# Fitting a nanobody to an acidic face of an SsgA family protein

How does a binder grip a surface where acidic side chains crowd around small nonpolar patches? Burying a carboxylate costs it water, so charge pairing, hydrogen bonding and packing must be balanced. That is the problem at this site on an SsgA family sporulation/cell division regulator from Streptosporangiaceae.

Target sequence: MTSQVRTRLTLWNVDRPEEPIVATAVYSPADPYAMRLSFPGLGEPWTFARALLAEGLEEPVGDGDVRIAPAEAEDWIEIVLFSGQPRECRLFAPRDQVTSFVDRCFRLVPLGREDEWIDWDRQIALIRGVA

Starting nanobody: EVQLQASGGGFVQPGGSLRLSCAASGYTSSTRIVGWFRQAPGKEREFVSAILGRILQRTYYADSVKGRFTISRDNSKNTVYLQMNSLRAEDTATYYCAPYRVGRVGGGYRPYLYWGQGTQVTVSS

Predicted starting complex, target first:
């Protein structure tokens, strides 16, 4: 029984190109629609949809203050945090590292099977609240 | 929001084949992730297959259909196909396709799966 997908992503900041950052990407079936990206020395991880990362492998996509896109250089993926804000941070990750993480996440929990990890009592309450 | 419409269902003998199509109703939709689901009467809707991306076209299958079903995408027609071979009685269901979309609701992430009309596949017994 596999409990999560975890990998290290080597990230390069445009503002400090000589010093890579090794972030940790984590996906857990306990929160089946989301992934987390943790940075050394920072408190809270960044949380966003795992699907956003998957879509960003091929086309620019965004949700709130996170944007993900193929970089101009083919072997890199751009991840923008605090998008559209003065503290905007542009990071570049190797495409193969991001692709491997995405593939492992969807192998662990395929599209449409996320609800197998969702609390059925909570799901019923949501339906009753709409009806 | 765009709903995807499934079509191509019908009656088929066990061991037979069908190809289902999934396309936007009306306007062409640019949808990066598409999933196929099915629901038999009295049963929960279950995942069948998904295709992620337009270029690399990563594909995923439920264990029950792996090796028998093939998902594919024709970008020129903005259409996703599900080729179903070696059909069995347990494949009888209404088949649906939907864009896979996830958004933030309150403190968590939840799906926005907008179902169009399904297409009935009946494998005669």
């Amino acid at each position: 029984m596999t409990s999560q997908v975890r990998t290290r992503l080597t990230l390069w900041n445009v503002d400090r190109p000589e010093e890579p950052i090794v972030a940790t990407a984590v996906y857990s079936p306990a929160d089946p629609y989301a992934m987390r990206l943790s940075f050394p020395g920072l408190g809270e991880p960044w949380t966003f949809a795992r699907a956003l990362l998957a879509e960003g492998l091929e086309e620019p996509v965004g949700d709130g203050d996170v944007r993900i896109a193929p970089a101009e250089a083919e072997d890199w993926i751009e991840i923008v945090l605090f998008s559209g804000q003065p503290r905007e941070c542009r990071l570049f990750a190797p495409r193969d590292q991001v692709t491997s993480f995405v593939d492992r996440c969807f192998r662990l929990v395929p599209l449409g099977r996320e609800d197998e990890w969702i609390d059925w009592d909570r799901q019923i309450a949501l339906i009753r609240g709409v009806a | 929001e765009v709903q995807l419409q499934a079509s191509g269902g019908g009656f088929v003998q066990p061991g037979g084949s069908l190809r289902l199509s999934c396309a936007a109703s009306g306007y062409t939709s640019s949808t990066r992730i598409v999933g196929w689901f099915r629901q038999a009467p009295g049963k929960e809707r279950e995942f069948v297959s998904a295709i992620l991306g337009r270029i690399l076209q990563r594909t995923y299958y439920a264990d029950s259909v792996k090796g028998r079903f093939t998902i594919s995408r024709d970008n020129s027609k903005n259409t996703v196909y599900l080729q179903m071979n070696s059909l069995r009685a347990e494949d009888t269901a209404t088949y649906y396709c939907a864009p896979y979309r996830v958004g933030r609701v309150g403190g968590g992430y939840r799906p926005y799966l907008y179902w169009g009309q399904g297409t009935q596949v009946t494998v005669s017994s």

All structures and binding verdicts here are computed, not measured. Numbering runs sequentially along each chain, without an antibody scheme. Each mutant carries one replacement in a nanobody binding loop (CDR) and is compared with the running best, initially the starting design.

## R58I

Can isoleucine replace arginine in CDR2?

Prediction: The mutant ranks far worse. The binder's Arg58 forms a salt bridge with the target's Asp103, which isoleucine cannot do. No reliable docking emerges, suggesting that this pair anchors the complex.

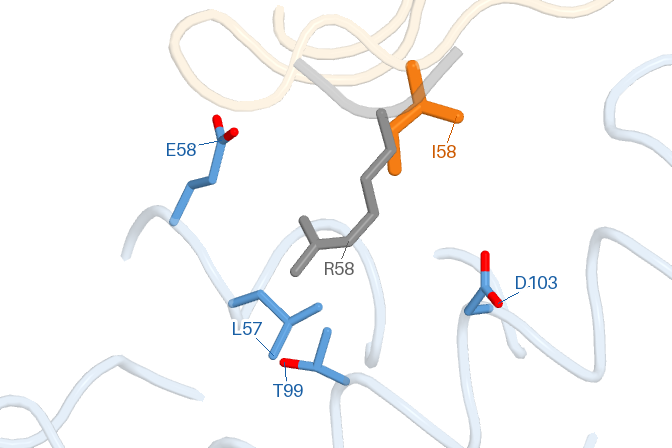
R58I near target Leu57, Glu58, Thr99 and Asp103, with the old side chain gray, the new one orange and target residues blue. Each close-up shows one of several predicted models, with close polar atoms joined by dashes; the text goes by what most predictions agree on, which may be fewer bonds.

## L56R

What does adding a charge to CDR2 do?

Prediction: It ranks worse. Leu56 hydrogen-bonds through its backbone to target Glu58. Arginine packs against that glutamate and pairs with target Glu74, but approaches the target's like-charged Arg95. Repulsion may contribute, as may losses elsewhere, including binder Arg54's backbone bond to Glu58.

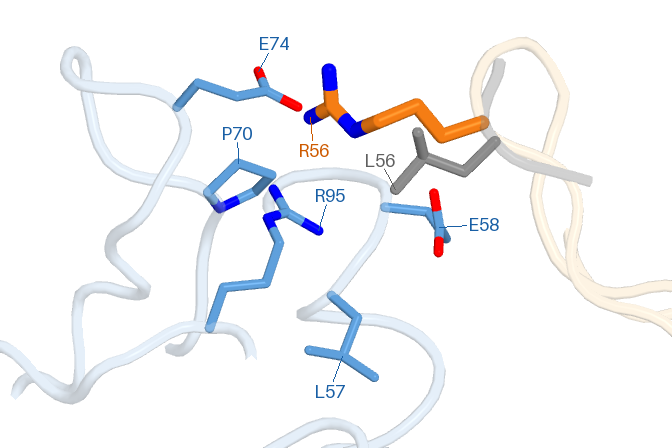
L56R near target Glu58, Glu74 and Arg95, with the old binder overlaid on the new pose.

## R32L

What if CDR1 trades arginine for leucine?

Prediction: This ranks better, and R32L joins the running best. Arg32 makes salt bridges with target Glu55 and Glu59; leucine simply packs against these and Glu58. Binder Leu52 and Tyr60 also gain contact with target Leu111. Exposed salt bridges often yield little net energy, so the improved packing may outweigh them.

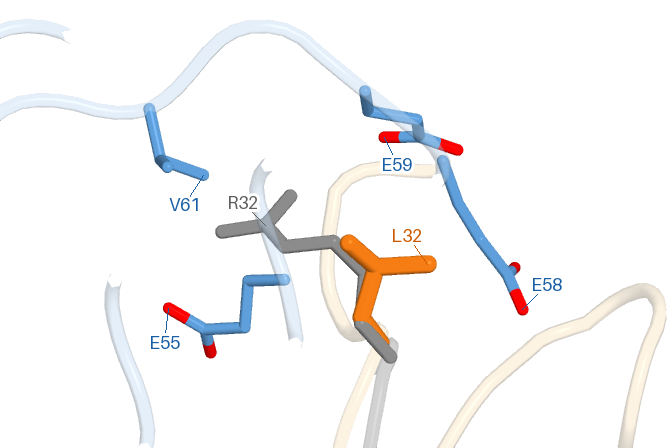
R32L beside target Glu55, Glu58, Glu59 and Val61.

## G53T

How does threonine fare in place of a CDR2 glycine?

Prediction: Far worse than the running best. Gly53 only grazes target Glu58, whereas threonine packs on it and hydrogen-bonds to it. However, binder Leu56 loses its backbone bond to Glu58, and binder Arg54 its salt bridge with target Glu59. The side chain seems to disturb the loop.

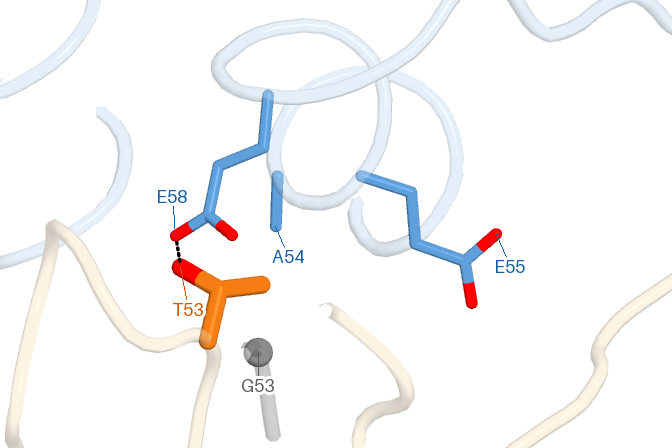
G53T beside target Ala54, Glu55 and Glu58.

## G53S

And the smaller serine?

Prediction: It too ranks far worse. Serine also bonds to target Glu58, and again Arg54's salt bridge disappears, along with binder Leu52's contact with target Ala54. The loop may need glycine's compactness or unusual backbone freedom.

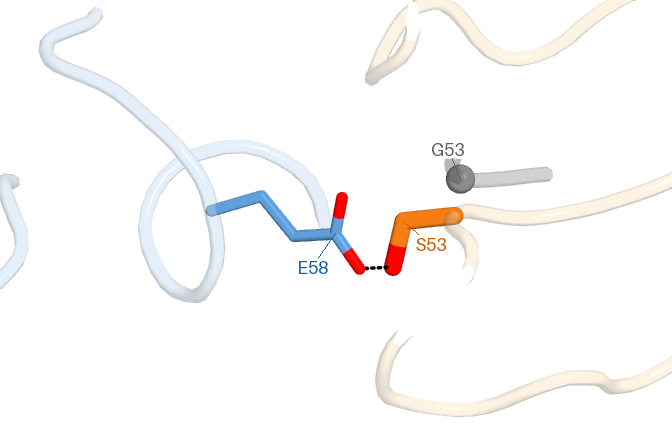
G53S next to target Glu58.

## I33P

What happens with proline in CDR1?

Prediction: The ranking is much worse. Binder Ile33 rests against target Glu55, but with proline the complex cannot be placed with confidence. Proline restricts the backbone and lacks an amide hydrogen, which could distort the loop.

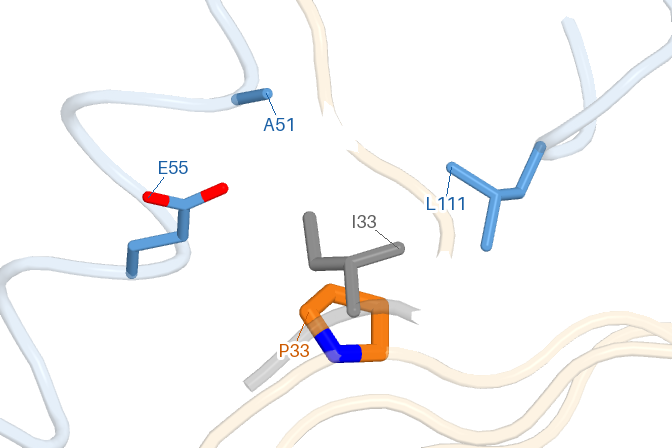
I33P near target Ala51, Glu55 and Leu111.

## L52F

How does phenylalanine compare with leucine in CDR2?

Prediction: It ranks far worse. Binder Leu52 nestles against target Ala54, Phe106 and Leu111, and the mutant yields no trustworthy pose. A rigid ring is probably too bulky for this nonpolar patch.

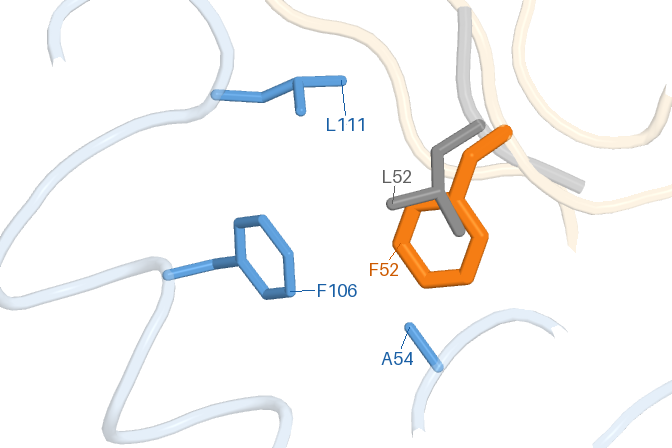
L52F among target Ala54, Phe106 and Leu111.

## R101N

Does swapping this CDR3 arginine for asparagine matter?

Prediction: The ranking hardly moves, and the running best keeps Arg101. Neither residue touches the target consistently, which fits the indifference.

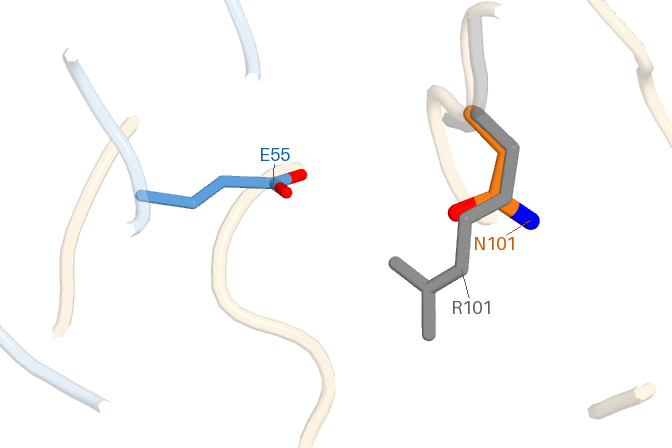
R101N with target Glu55.

## I33T

What about threonine at the binder's position 33?

Prediction: The mutant ranks better, so I33T is carried forward alongside R32L. Isoleucine only packs against target Glu55, while threonine hydrogen-bonds to it. Threonine keeps the branched shape and adds a hydroxyl suited to a carboxylate, apparently outweighing binder Leu32's lost contact with target Glu58.

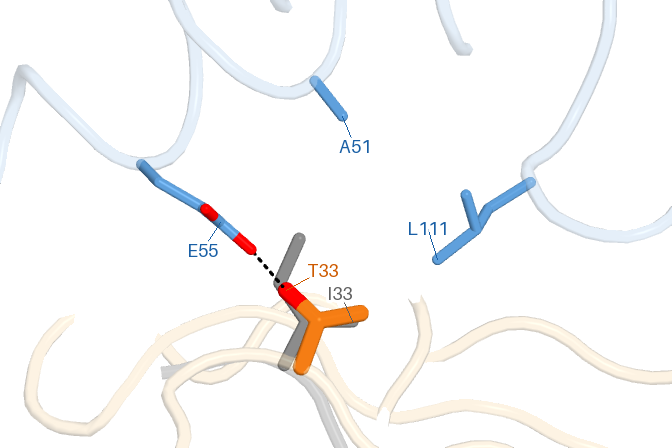
I33T near target Ala51, Glu55 and Leu111.

## Y109K

Can lysine stand in for a CDR3 tyrosine?

Prediction: Y109K ranks far worse. Binder Tyr109 lies against target Tyr33, Ala34, Thr47, Phe48 and Ala49, and hydrogen-bonds to Thr47's backbone. Lysine merely brushes Tyr33, the pose shifts, and binder Val102 leaves Tyr33 and Ala49. A flexible chain seems a poor substitute for a broad ring.

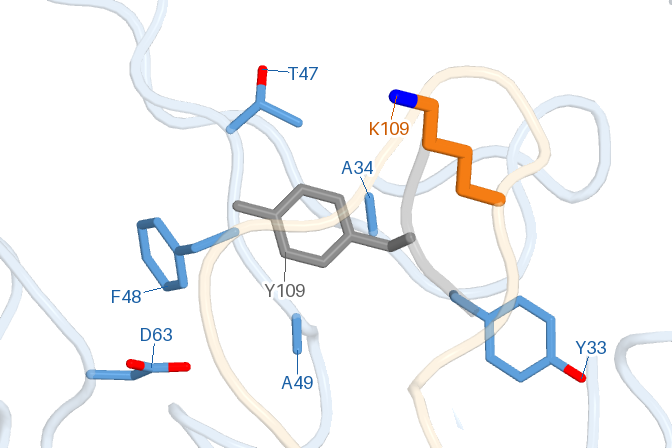
Y109K near target Tyr33, Ala34, Thr47, Phe48 and Ala49.

## P111W

What does tryptophan do in place of the CDR3 proline?

Prediction: It ranks much worse. Both residues pack on target Tyr33, and the binder even gains contacts elsewhere, so contacts do not explain the drop.

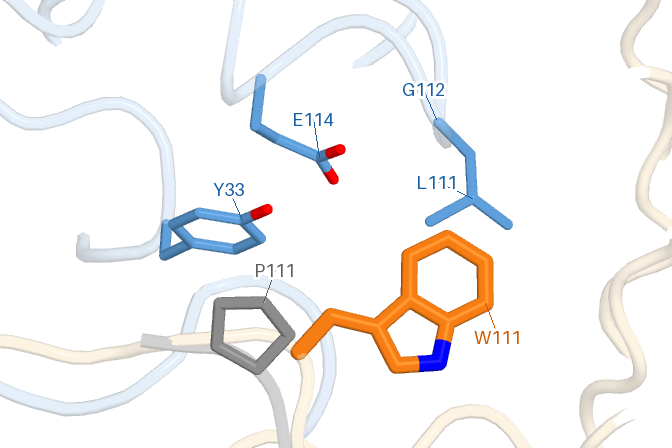
P111W near target Tyr33, Leu111, Gly112 and Glu114.

## R104G

What follows from trimming a CDR3 arginine to glycine?

Prediction: A far worse ranking. Arg104 has no consistent target contact, and glycine just skims target Asp63. The cause is unclear, though a floppier loop or lost attraction to the acidic surface is possible.

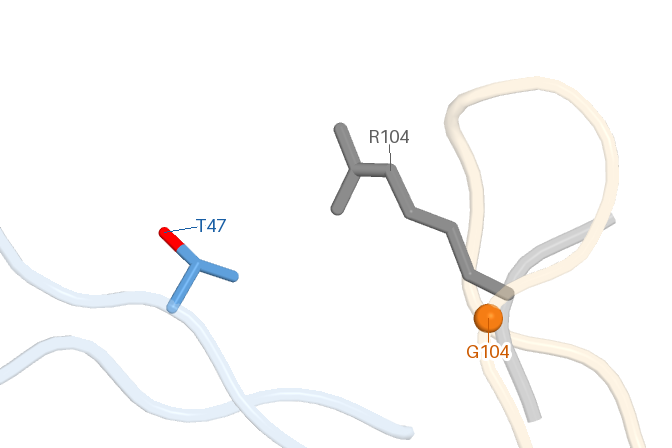
R104G with target Thr47.

## Y100N

How does asparagine fare at the start of CDR3?

Prediction: This mutant ranks worse. Binder Tyr100 packs on target Leu111 and hydrogen-bonds to target Glu114. Asparagine makes only glancing contact with target Glu55 and Leu111, and is probably too short to do either job.

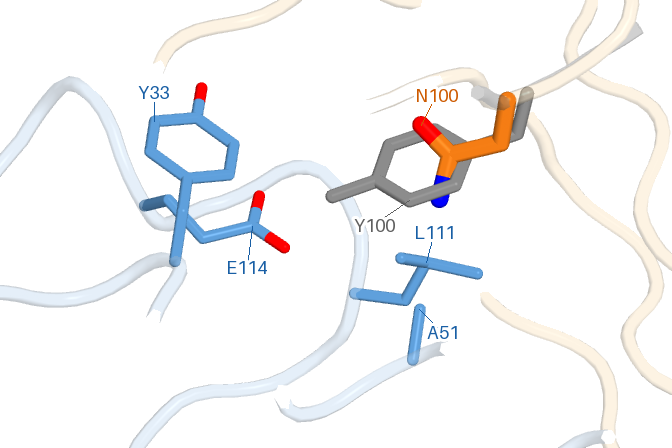
Y100N near target Tyr33, Ala51, Leu111 and Glu114.

## G53Y

What about an aromatic ring at the binder's position 53?

Prediction: Tyrosine ranks far worse. It reaches target Ala54, Glu55 and Glu58, much more than glycine does, but binder Leu52 loses target Leu111. As with serine and threonine, new contact appears to come at a neighbor's expense.

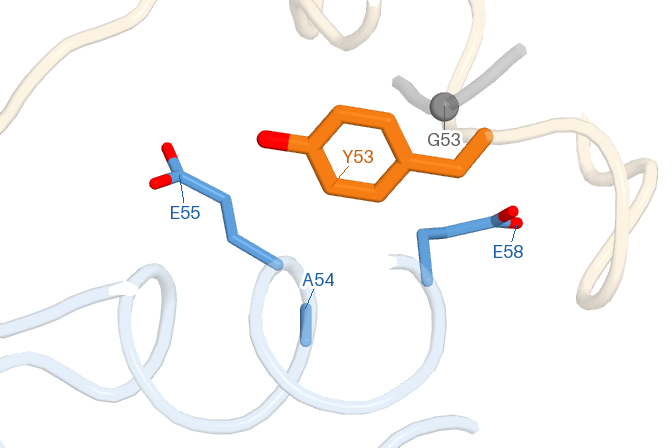
G53Y beside target Ala54, Glu55 and Glu58.

## Y109T

Can threonine's hydroxyl substitute for tyrosine's in CDR3?

Prediction: The result ranks far worse. Threonine keeps none of Tyr109's packing or its bond to target Thr47, and binder Val102 again leaves target Tyr33 and Ala49. Together with the lysine mutant, this points to the ring's size and reach.

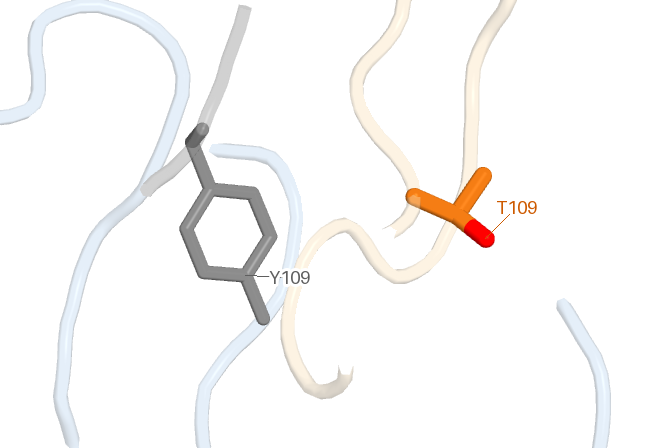
Y109T with the old binder overlaid on the new pose and no target residue close enough to draw.

## P111R

How does arginine do at the binder's position 111?

Prediction: It ranks about level, and proline stays. Arginine keeps the packing on target Tyr33, adding a hydrogen bond to target Gly112's backbone and a salt bridge with target Asp115. These may only offset the cost of ordering a flexible chain. Its tolerance suggests that tryptophan's drop is not simply from losing proline.

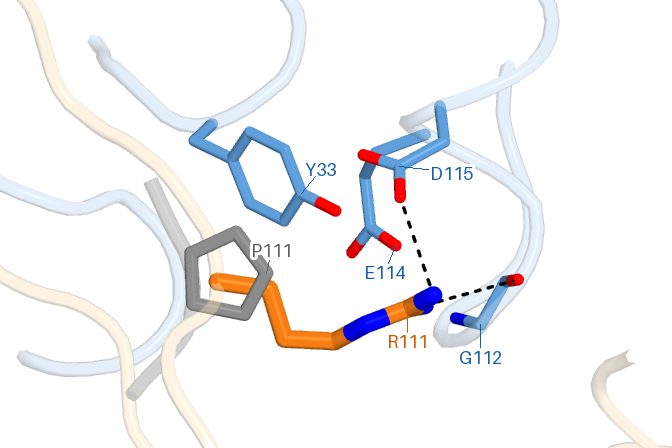
P111R near target Tyr33, Gly112, Glu114 and Asp115.

## L32Y

What if the binder's Leu32 becomes tyrosine?

Prediction: The mutant ranks far worse. Leucine packs on target Glu55 and Glu59, while tyrosine keeps only Glu59. A compact aliphatic group seems to fit here better than a ring or the original arginine.

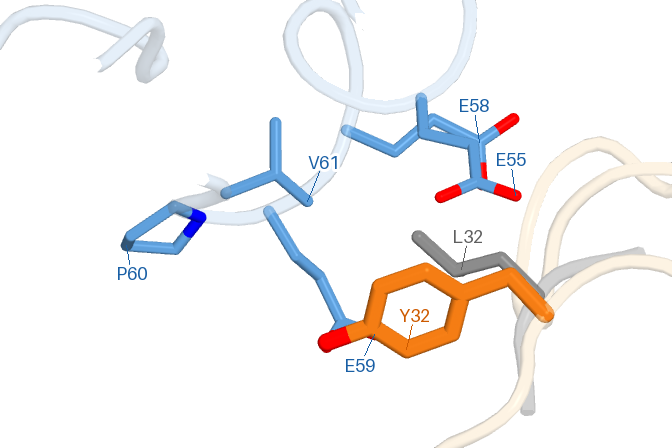
L32Y near target Glu55, Glu58, Glu59, Pro60 and Val61.

## The overall best design

The best design carries R32L and I33T. It ranks far better than the start, with a confidently predicted interface.

Final nanobody: EVQLQASGGGFVQPGGSLRLSCAASGYTSSTLTVGWFRQAPGKEREFVSAILGRILQRTYYADSVKGRFTISRDNSKNTVYLQMNSLRAEDTATYYCAPYRVGRVGGGYRPYLYWGQGTQVTVSS

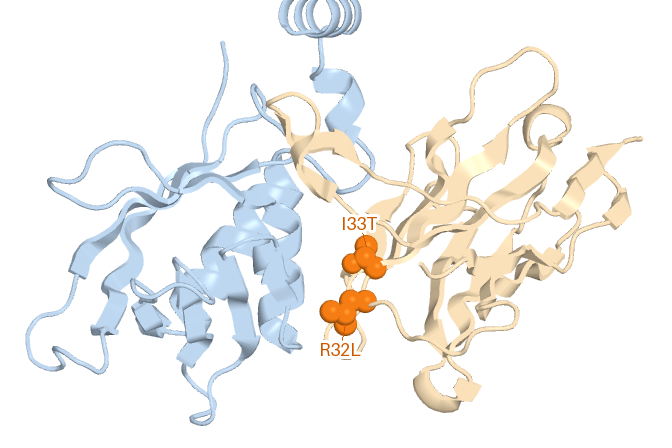
The final complex, with the target pale blue, the binder pale orange and the changed side chains as orange spheres.

## What this target wants

Along the target's acidic stretch, the predictions favor a compact hydrophobe at binder position 32 and a small hydrogen-bond donor at 33, facing target Glu55. They favor Gly53, which seems to let binder residues 54 to 56 make backbone bonds to target Glu58, and Arg58 to pair with target Asp103.

For the nonpolar patches, they favor binder Leu52 against target Ala54 and Leu111, binder Tyr100 spanning target Leu111 and Glu114, and binder Tyr109 across target Tyr33 and Thr47 to Ala49. Binder position 101 tolerates asparagine and 111 tolerates arginine.

In the binder, they disfavor any side chain tried at 53, proline at 33, arginine at 56, glycine at 104, and the rings tried at 32, 52 and 111. Extra salt bridges or hydrogen bonds alone do not ensure better predicted binding, especially when neighboring contacts are lost.